# Mutating a minibinder against Immunity protein 50

The site on Immunity protein 50 poses a mixed chemical problem: a binder must cover nonpolar side chains, pair with an exposed strand and accommodate nearby lysines and arginines. The starting design is a minibinder of 83 residues. Every structure and binding outcome here is computed, and none is measured.

Target sequence: MNYWNEIHGSKLFNMVFSRNVPIGEIKLFTLNIDNNLSTLTLAFDIREIPDTPPKKWESIEYNACRIGITCSEVTNLTTSNLPTRETLQLSIKNFESGHSVCIASETSEIKFITSSLMIKRI

Starting binder: HNYTKIKIKLKFSDPESFKILKSAIGDRVALVDDSVSFEGILYAVDKDDNGGVNGVALLTDEGLLLLFVENFSSDEVDLYVEN

This is the structural model for those sequences.
């Protein structure tokens, strides 16, 4: 999985970005684990701006988009040095039965397997 | 203007609410229910399968927010539009 545009629930995202936006750098500010429901929710910023602002739009310089993903049926969760405020690389690999998610920097790592993930605002 | 805001009651499932929100794209708006309030420049409105509203994109002081109807405490909200 290479682009945010491919994730389940990306319809509103695709209305904002007319191009494929690669999955990569994030700034993570929420990691929420519900162990009873086996769900994991991430909230983060990506450094992307909309392609075409409305003509009535006041000149406001934004360089981030806030999005979240909710992951279901999470297994094999591991973490090494829980990250704070650092830039991380997010990668999502597809398997026949799910997704492998890795969120890492040189000093921190969060890894897990999920059956499905969806774009969601927290 | 002589008006700071125009108040309109919306129901997200109503196709008329989609039309009203779509006409406010580019304006500064607030979407308010009993529990939450979101304020910013309305950038985009997403239609659901039934012609109502699925979500909106707001340009706020914290960045571009993608808000879905599930982020509100009710399917009814007050829309405020600045002219």
């Amino acid at each position: 999985m290479n682009y945010w545009n491919e994730i389940h629930g990306s319809k509103l995202f695709n209305m904002v970005f007319s191009r494929n936006v690669p999955i990569g750098e994030i700034k993570l500010f929420t990691l929420n684990i519900d162990n009873n429901l086996s769900t994991l929710t991430l909230a983060f910023d990506i450094r992307e701006i909309p392609d075409t602002p409305p003509k009535k739009w006041e000149s406001i310089e934004y360089n981030a988009c806030r999005i979240g993903i909710t992951c279901s049926e999470v297994t094999n969760l591991t973490t090494s040095n829980l990250p704070t405020r650092e830039t991380l690389q997010l990668s999502i690999k597809n398997f026949e039965s799910g997704h492998s998610v890795c969120i890492a920097s040189e000093t921190s790592e969060i890894k897990f397997i999920t059956s499905s993930l969806m774009i969601k605002r927290i | 203007h002589n008006y700071t805001k125009i108040k309109i009651k919306l129901k997200f499932s109503d196709p008329e609410s989609f039309k009203i929100l779509k006409s406010a794209i580019g304006d500064r708006v607030a979407l308010v229910d009993d529990s939450v309030s979101f304020e910013g420049i309305l950038y985009a409105v997403d239609k659901d399968d039934n012609g109502g509203v699925n979500g909106v994109a707001l340009l706020t002081d914290e960045g571009l927010l993608l808000l879905f109807v599930e982020n509100f405490s009710s399917d009814e909200v007050d829309l405020y539009v600045e002219n």

Each round mutates the running best, initially the starting design, and is compared with it. Mutations always refer to the binder.

Round 1. Leu64Ile alters a strand residue that touches target Val16 and Cys65 and hydrogen-bonds, backbone to backbone, with target Arg66. Predicted binding is improved, and the mutation is kept. Ile64 retains these contacts, reaches target Phe17 and Pro50, and adds a backbone bond with target Ala64. Its β-branched shape probably suits both the strand and the nonpolar pocket.

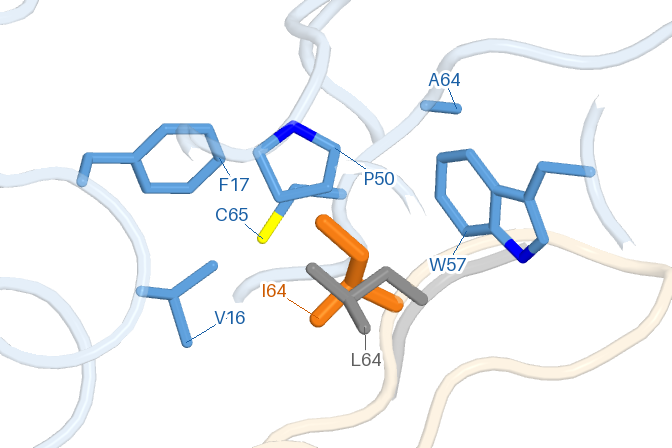
Leu64Ile beside target Val16, Phe17, Pro50 and Cys65, with the old side chain gray, the new one orange and target residues blue. Each close-up shows one of several predicted models, with close polar atoms joined by dashes; a bond that most other predictions lack is treated as absent in the text.

Round 2. Lys19Glu/Asp46Met changes a helix lysine without steady target contact and a strand aspartate that lies against target Lys11, Leu12 and Met15, forming a salt bridge with Lys11. The pair is predicted to be severely damaging. No reliable complex emerges, so contacts cannot show which mutation is responsible.

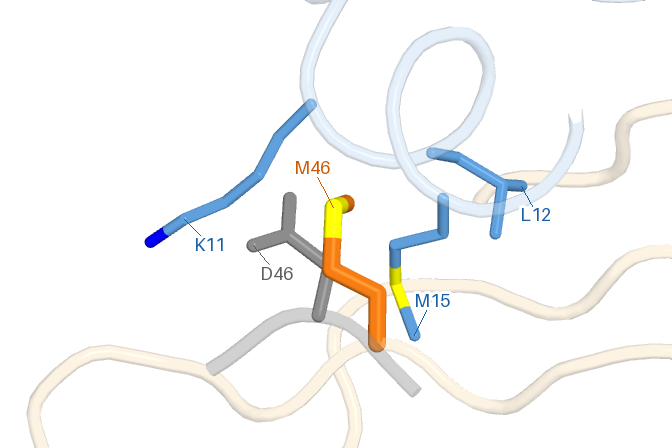
Asp46Met with target Lys11, Leu12 and Met15.

Round 3. Asp46Met/Glu62Tyr replaces the same aspartate and a loop glutamate that forms a salt bridge with target Arg66. Predicted binding is reduced. Met46 keeps the aspartate's neighbors, while Tyr62 only grazes target Ala64. Both salt bridges are gone, and either loss could contribute.

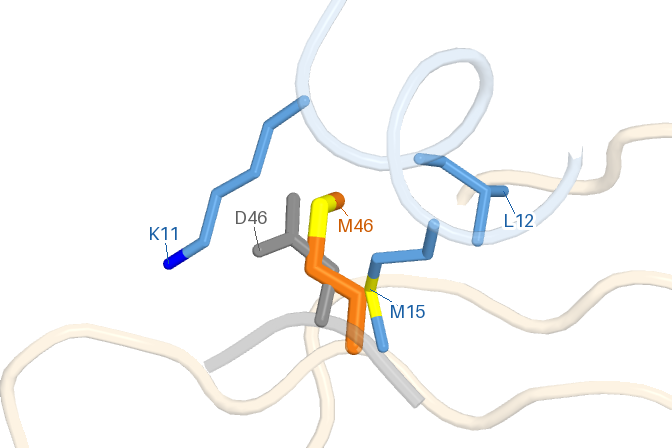
Asp46Met near target Lys11, Leu12 and Met15.

Round 4. Leu66Trp enlarges a strand residue resting against target Leu12 and Phe13. This is expected to reduce affinity sharply. The binder can no longer be placed confidently, which suggests that a space suited to leucine cannot hold an indole ring.

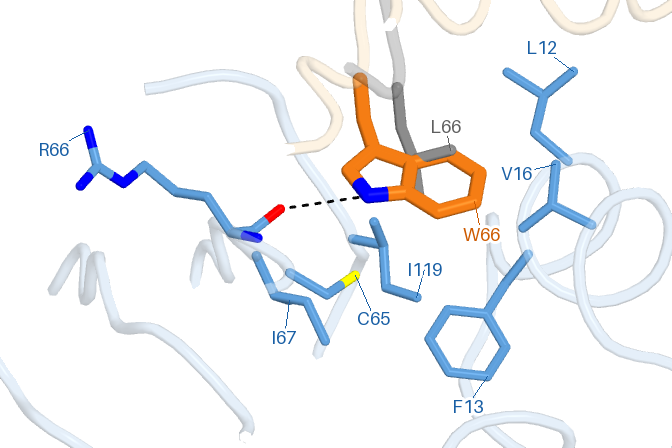
Leu66Trp among target Leu12, Phe13, Val16, Cys65 and Ile67.

Round 5. Asp46Tyr/Ile64Trp puts aromatic rings in place of the aspartate by target Lys11 and the isoleucine against target Val16, Phe17, Pro50 and Cys65. Predicted binding is greatly reduced, with no dependable pose. Crowding of the pocket around position 64 is plausible, although the tyrosine may contribute.

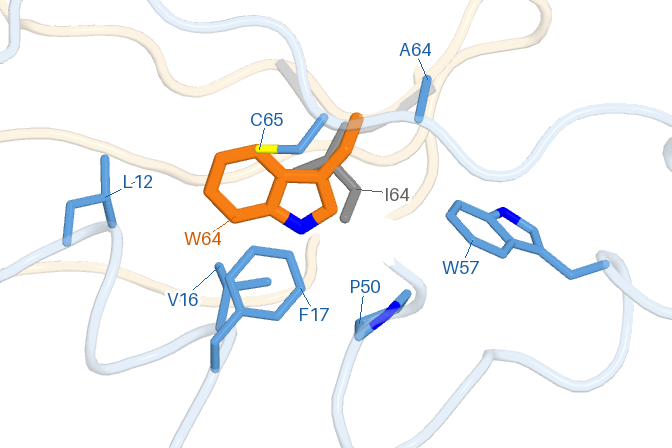
Ile64Trp, overlaid on the earlier design's pose, with target Val16, Phe17, Pro50 and Cys65.

Round 6. Ile41Phe/Phe68Trp enlarges two strand residues, the first touching target Pro54 and Lys56, the second target Leu12, Ile119 and Lys120. The pair is predicted to be tolerated, without clear gain, and is not kept. Phe41 trades target Pro54 for Trp57 and Ile60, while Trp68 keeps the same partners. Both positions appear to have room to spare.

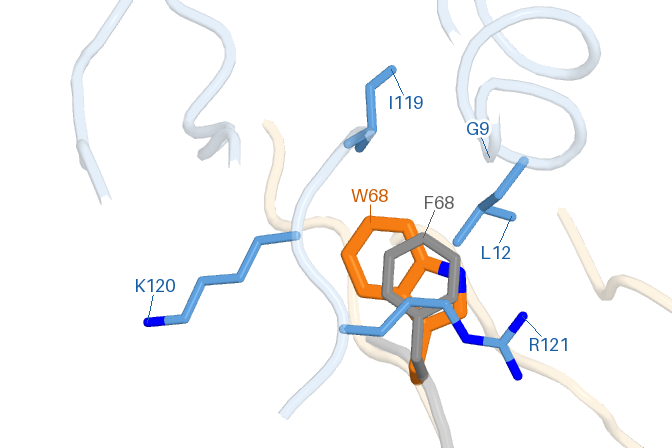
Phe68Trp beside target Leu12, Ile119, Lys120 and Arg121.

Round 7. Asn71Trp replaces a loop residue that touches target Arg121 and hydrogen-bonds to its backbone. The mutation is predicted to be damaging. Trp71 lies against target Arg121 and Ile122 but lacks the hydrogen bond, and binder Tyr43 loses contact with target Thr52. The added surface may not repay the lost bond.

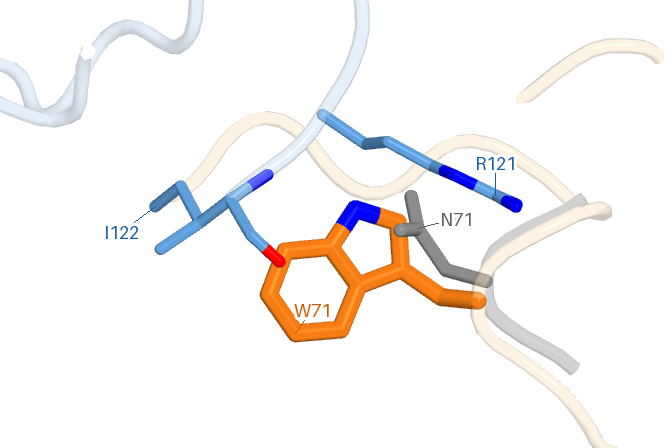
Asn71Trp with target Arg121 and Ile122.

Round 8. Ile41Trp again changes the isoleucine next to target Pro54 and Lys56. Predicted binding is essentially unchanged, and the running best stands. Trp41 meets target Trp57 and Ile60 instead, while binder Ile64 loses target Phe17 and other contacts shift. Like phenylalanine, tryptophan seems to exchange one set of contacts for an equivalent one.

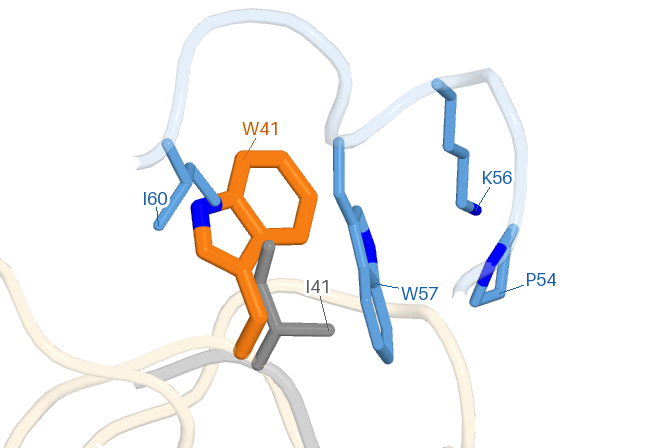
Ile41Trp near target Pro54, Lys56, Trp57 and Ile60.

Round 9. Asp46Met/Asn54Asp changes the aspartate paired with target Lys11 and a strand asparagine without steady target contact. The combination is expected to enhance affinity, and both mutations are carried forward. Met46 lies along target Lys11, Leu12 and Met15, while Asp54 makes no steady contact. Binder Leu59 gains target Pro50, and binder Ile64 gains target Ile49. Methionine may suit this largely nonpolar helix face, but the round does not separate the two mutations.

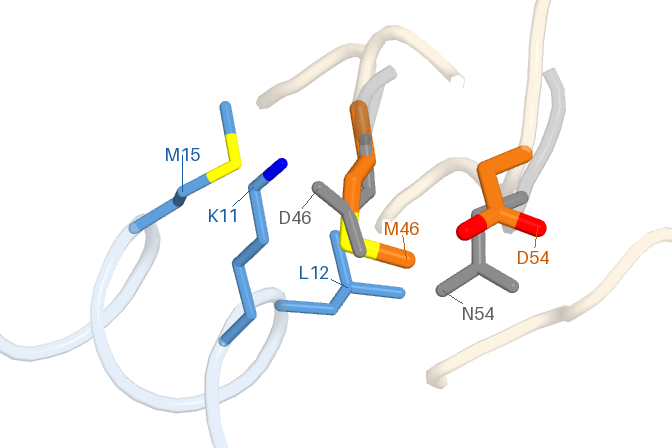
Asp46Met/Asn54Asp, with target Lys11, Leu12 and Met15.

Round 10. Gly26Tyr/Val45Trp alters two strand residues: a glycine whose backbone hydrogen-bonds to target Lys56 and a valine that just brushes target Met15. The predicted damage is severe, and no convincing complex forms. Such large rings might disturb the binder's own fold, though no contacts are available to support this.

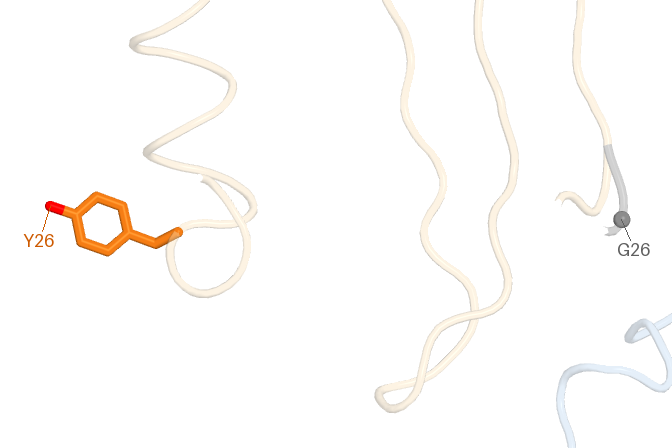
Gly26Tyr, overlaid on the earlier design's pose, with no target residue near enough to draw.

Round 11. Asp27Ile/Met46Trp replaces a strand aspartate salt-bridged to target Lys56 and the methionine against target Lys11, Leu12 and Met15. Expected affinity falls steeply, and the pose becomes uncertain. The lost charge pair, a rigid ring against the target helix, or both could be responsible.

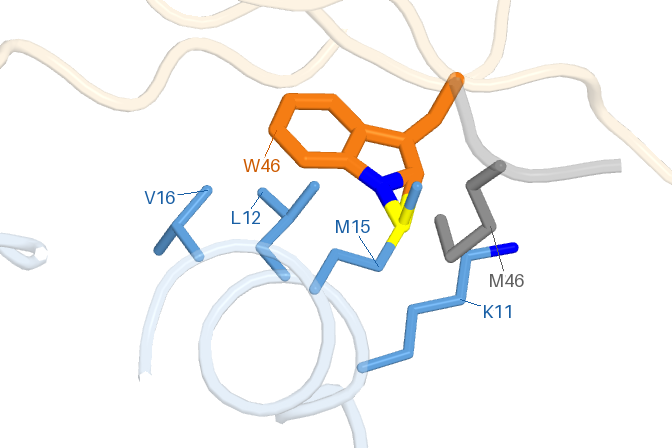
Met46Trp beside target Lys11, Leu12, Met15 and Val16.

Round 12. Ile41Met/Tyr43Trp changes nearby strand residues, the isoleucine touching target Pro54, Lys56 and Trp57 and the tyrosine touching target Val16, Pro50 and Pro54. Predicted binding is strongly reduced. Met41 retains only target Trp57, while Trp43 spreads along the proline-rich target loop and bonds to its backbone at Thr52. However, binder Leu59 loses target Pro50 and Pro54, and binder Ile64 loses target Val16. The larger ring may gain contact at its neighbors' expense.

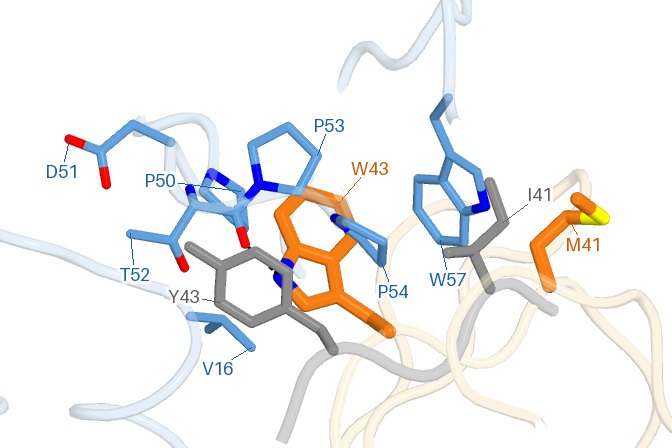
Ile41Met/Tyr43Trp with target Val16, Pro50, Thr52, Pro54 and Trp57.

Round 13. Ala57Leu enlarges a strand residue in only light contact with target Leu12 and Val16. The mutation is predicted to be highly damaging and yields no trustworthy pose. Alanine's light contact probably reflects a tight space that leucine overfills.

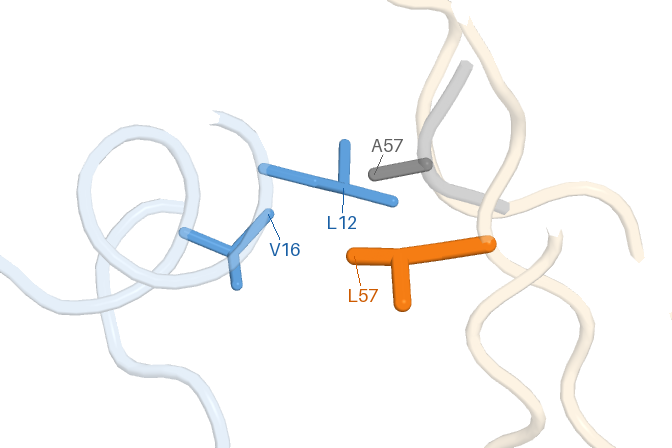
Ala57Leu with target Leu12 and Val16.

Round 14. Met46Asp reverts the methionine lying against target Lys11, Leu12 and Met15, leaving binder Asp54 in place. Predicted binding is reduced. The salt bridge with target Lys11 returns, as does that between binder Glu62 and target Arg66, but the contacts with target Pro50 and Ile49 gained in round 9 disappear. This isolates a benefit of Met46 in this background, where nonpolar packing apparently outweighs the charge pair.

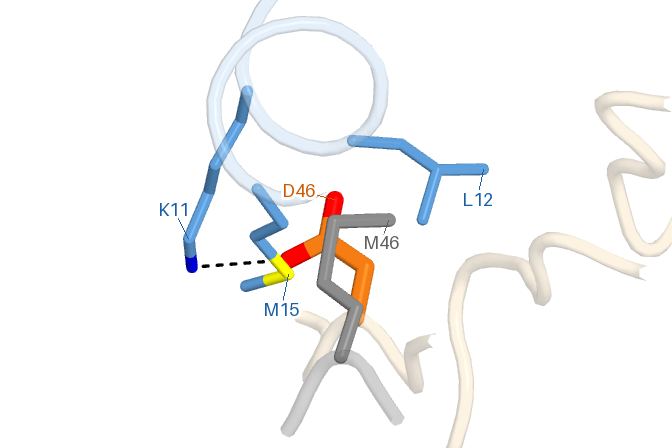
Met46Asp beside target Lys11, Leu12 and Met15.

Round 15. Tyr43Trp/Asp61Asn changes the tyrosine against target Val16, Pro50 and Pro54 and a loop aspartate that skims target Ser59, Glu61 and Tyr62. A large reduction in affinity is expected. Trp43 again extends along the target loop and bonds to Thr52, while Asn61 has no steady partner. Binder Leu59 loses target Pro50, Pro54 and Trp57. The resemblance to round 12 implicates the tryptophan, although it is never tried alone.

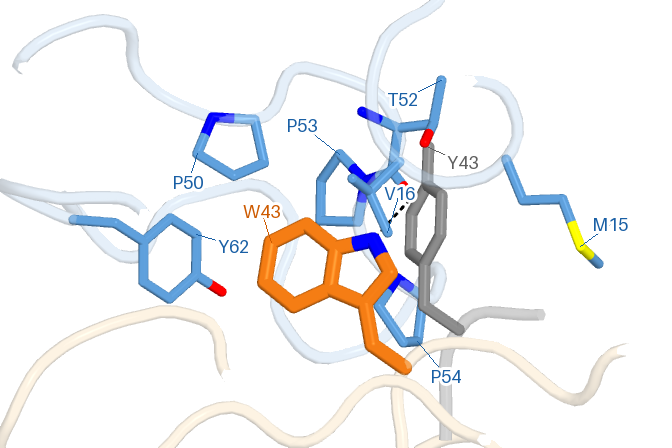
Tyr43Trp near target Val16, Pro50, Thr52, Pro53 and Pro54.

Round 16. Ile8Pro changes a loop residue with no steady target contact. It is predicted to be advantageous and joins the running best. Pro8 also stays clear of the target, so contacts do not explain the gain. Proline may stiffen the binder's loop.

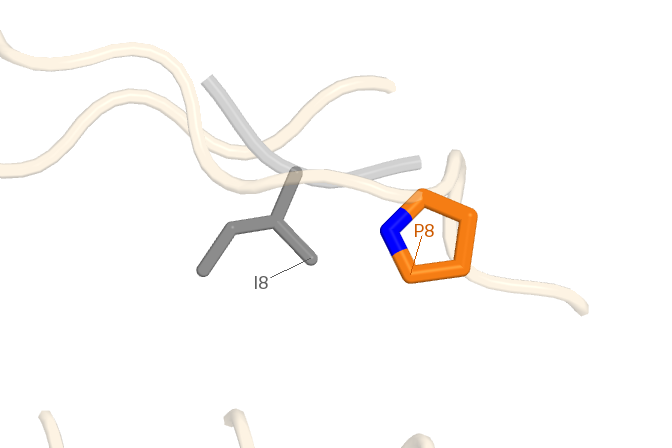
Ile8Pro, with the old binder overlaid on the new pose and no target residue near enough to draw.

Round 17. Arg28Phe/Leu67Phe alters strand residues that make only glancing contact with target Lys56 and Leu12, respectively. Predicted binding is drastically reduced, and no credible pose remains. These slight contacts do not explain the loss, which might arise within the binder's fold.

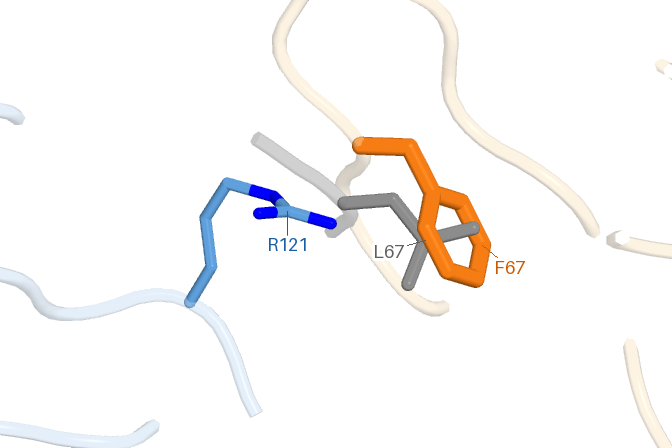
Leu67Phe with target Arg121.

Round 18. Val56Ala/Asn71Trp changes a strand valine that grazes target Leu12 and the loop asparagine, which now only brushes target Ile122. The pair is expected to enhance affinity and is kept. Ala56 still grazes target Leu12, Trp71 hydrogen-bonds to the backbone of target Arg121, and binder Glu70 gains target Ile122. Tryptophan here gains the bond whose loss accompanied it in round 7. The difference could come from Val56Ala or the mutations kept since then, so neither new mutation can be credited alone.

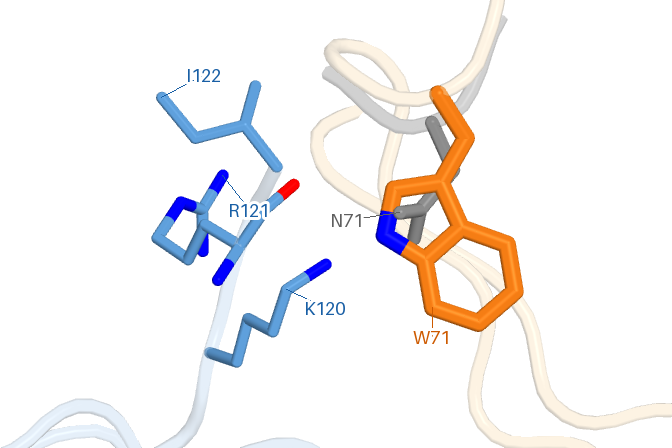
Asn71Trp beside target Lys120, Arg121 and Ile122.

The overall best is the round 18 design, carrying Ile8Pro/Asp46Met/Asn54Asp/Val56Ala/Leu64Ile/Asn71Trp. Its modelled interface is confident, and its predicted binding is far better than that of the starting design.

Final binder: HNYTKIKPKLKFSDPESFKILKSAIGDRVALVDDSVSFEGILYAVMKDDNGGVDGAALLTDEGILLLFVEWFSSDEVDLYVEN

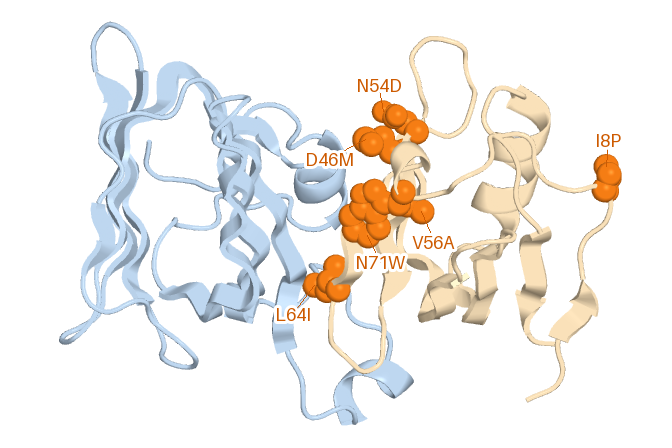
The final complex, with the target pale blue, the binder pale orange and side chains that differ from the start as orange spheres.

For this target, the predictions favor a closely fitted nonpolar core on the binder's strands. Binder position 64 suits isoleucine, which pairs with the target strand and meets target Val16, Phe17 and Pro50. Leucine suits position 66, against target Leu12 and Phe13, and flexible methionine suits position 46, along the target helix. Binder Tyr43 and Leu59 cover the proline-rich loop, and position 57 is best left as small as alanine. Binder positions 41 and 68 accept larger aromatic rings without predicted gain.

Around this core, the favored design places acidic residues opposite arginines: binder Glu62 with target Arg66, and binder Asp54 and Glu70 with target Arg121. Their separate contributions are untested, and tryptophan at binder position 71 appears to depend on context. The predictions argue against enlarging binder positions 57 and 66 and, on evidence from paired mutations only, against tryptophan at 43 and 64 or large rings at 46. Added bulk and restored salt bridges are not favored when they cost the surrounding nonpolar fit.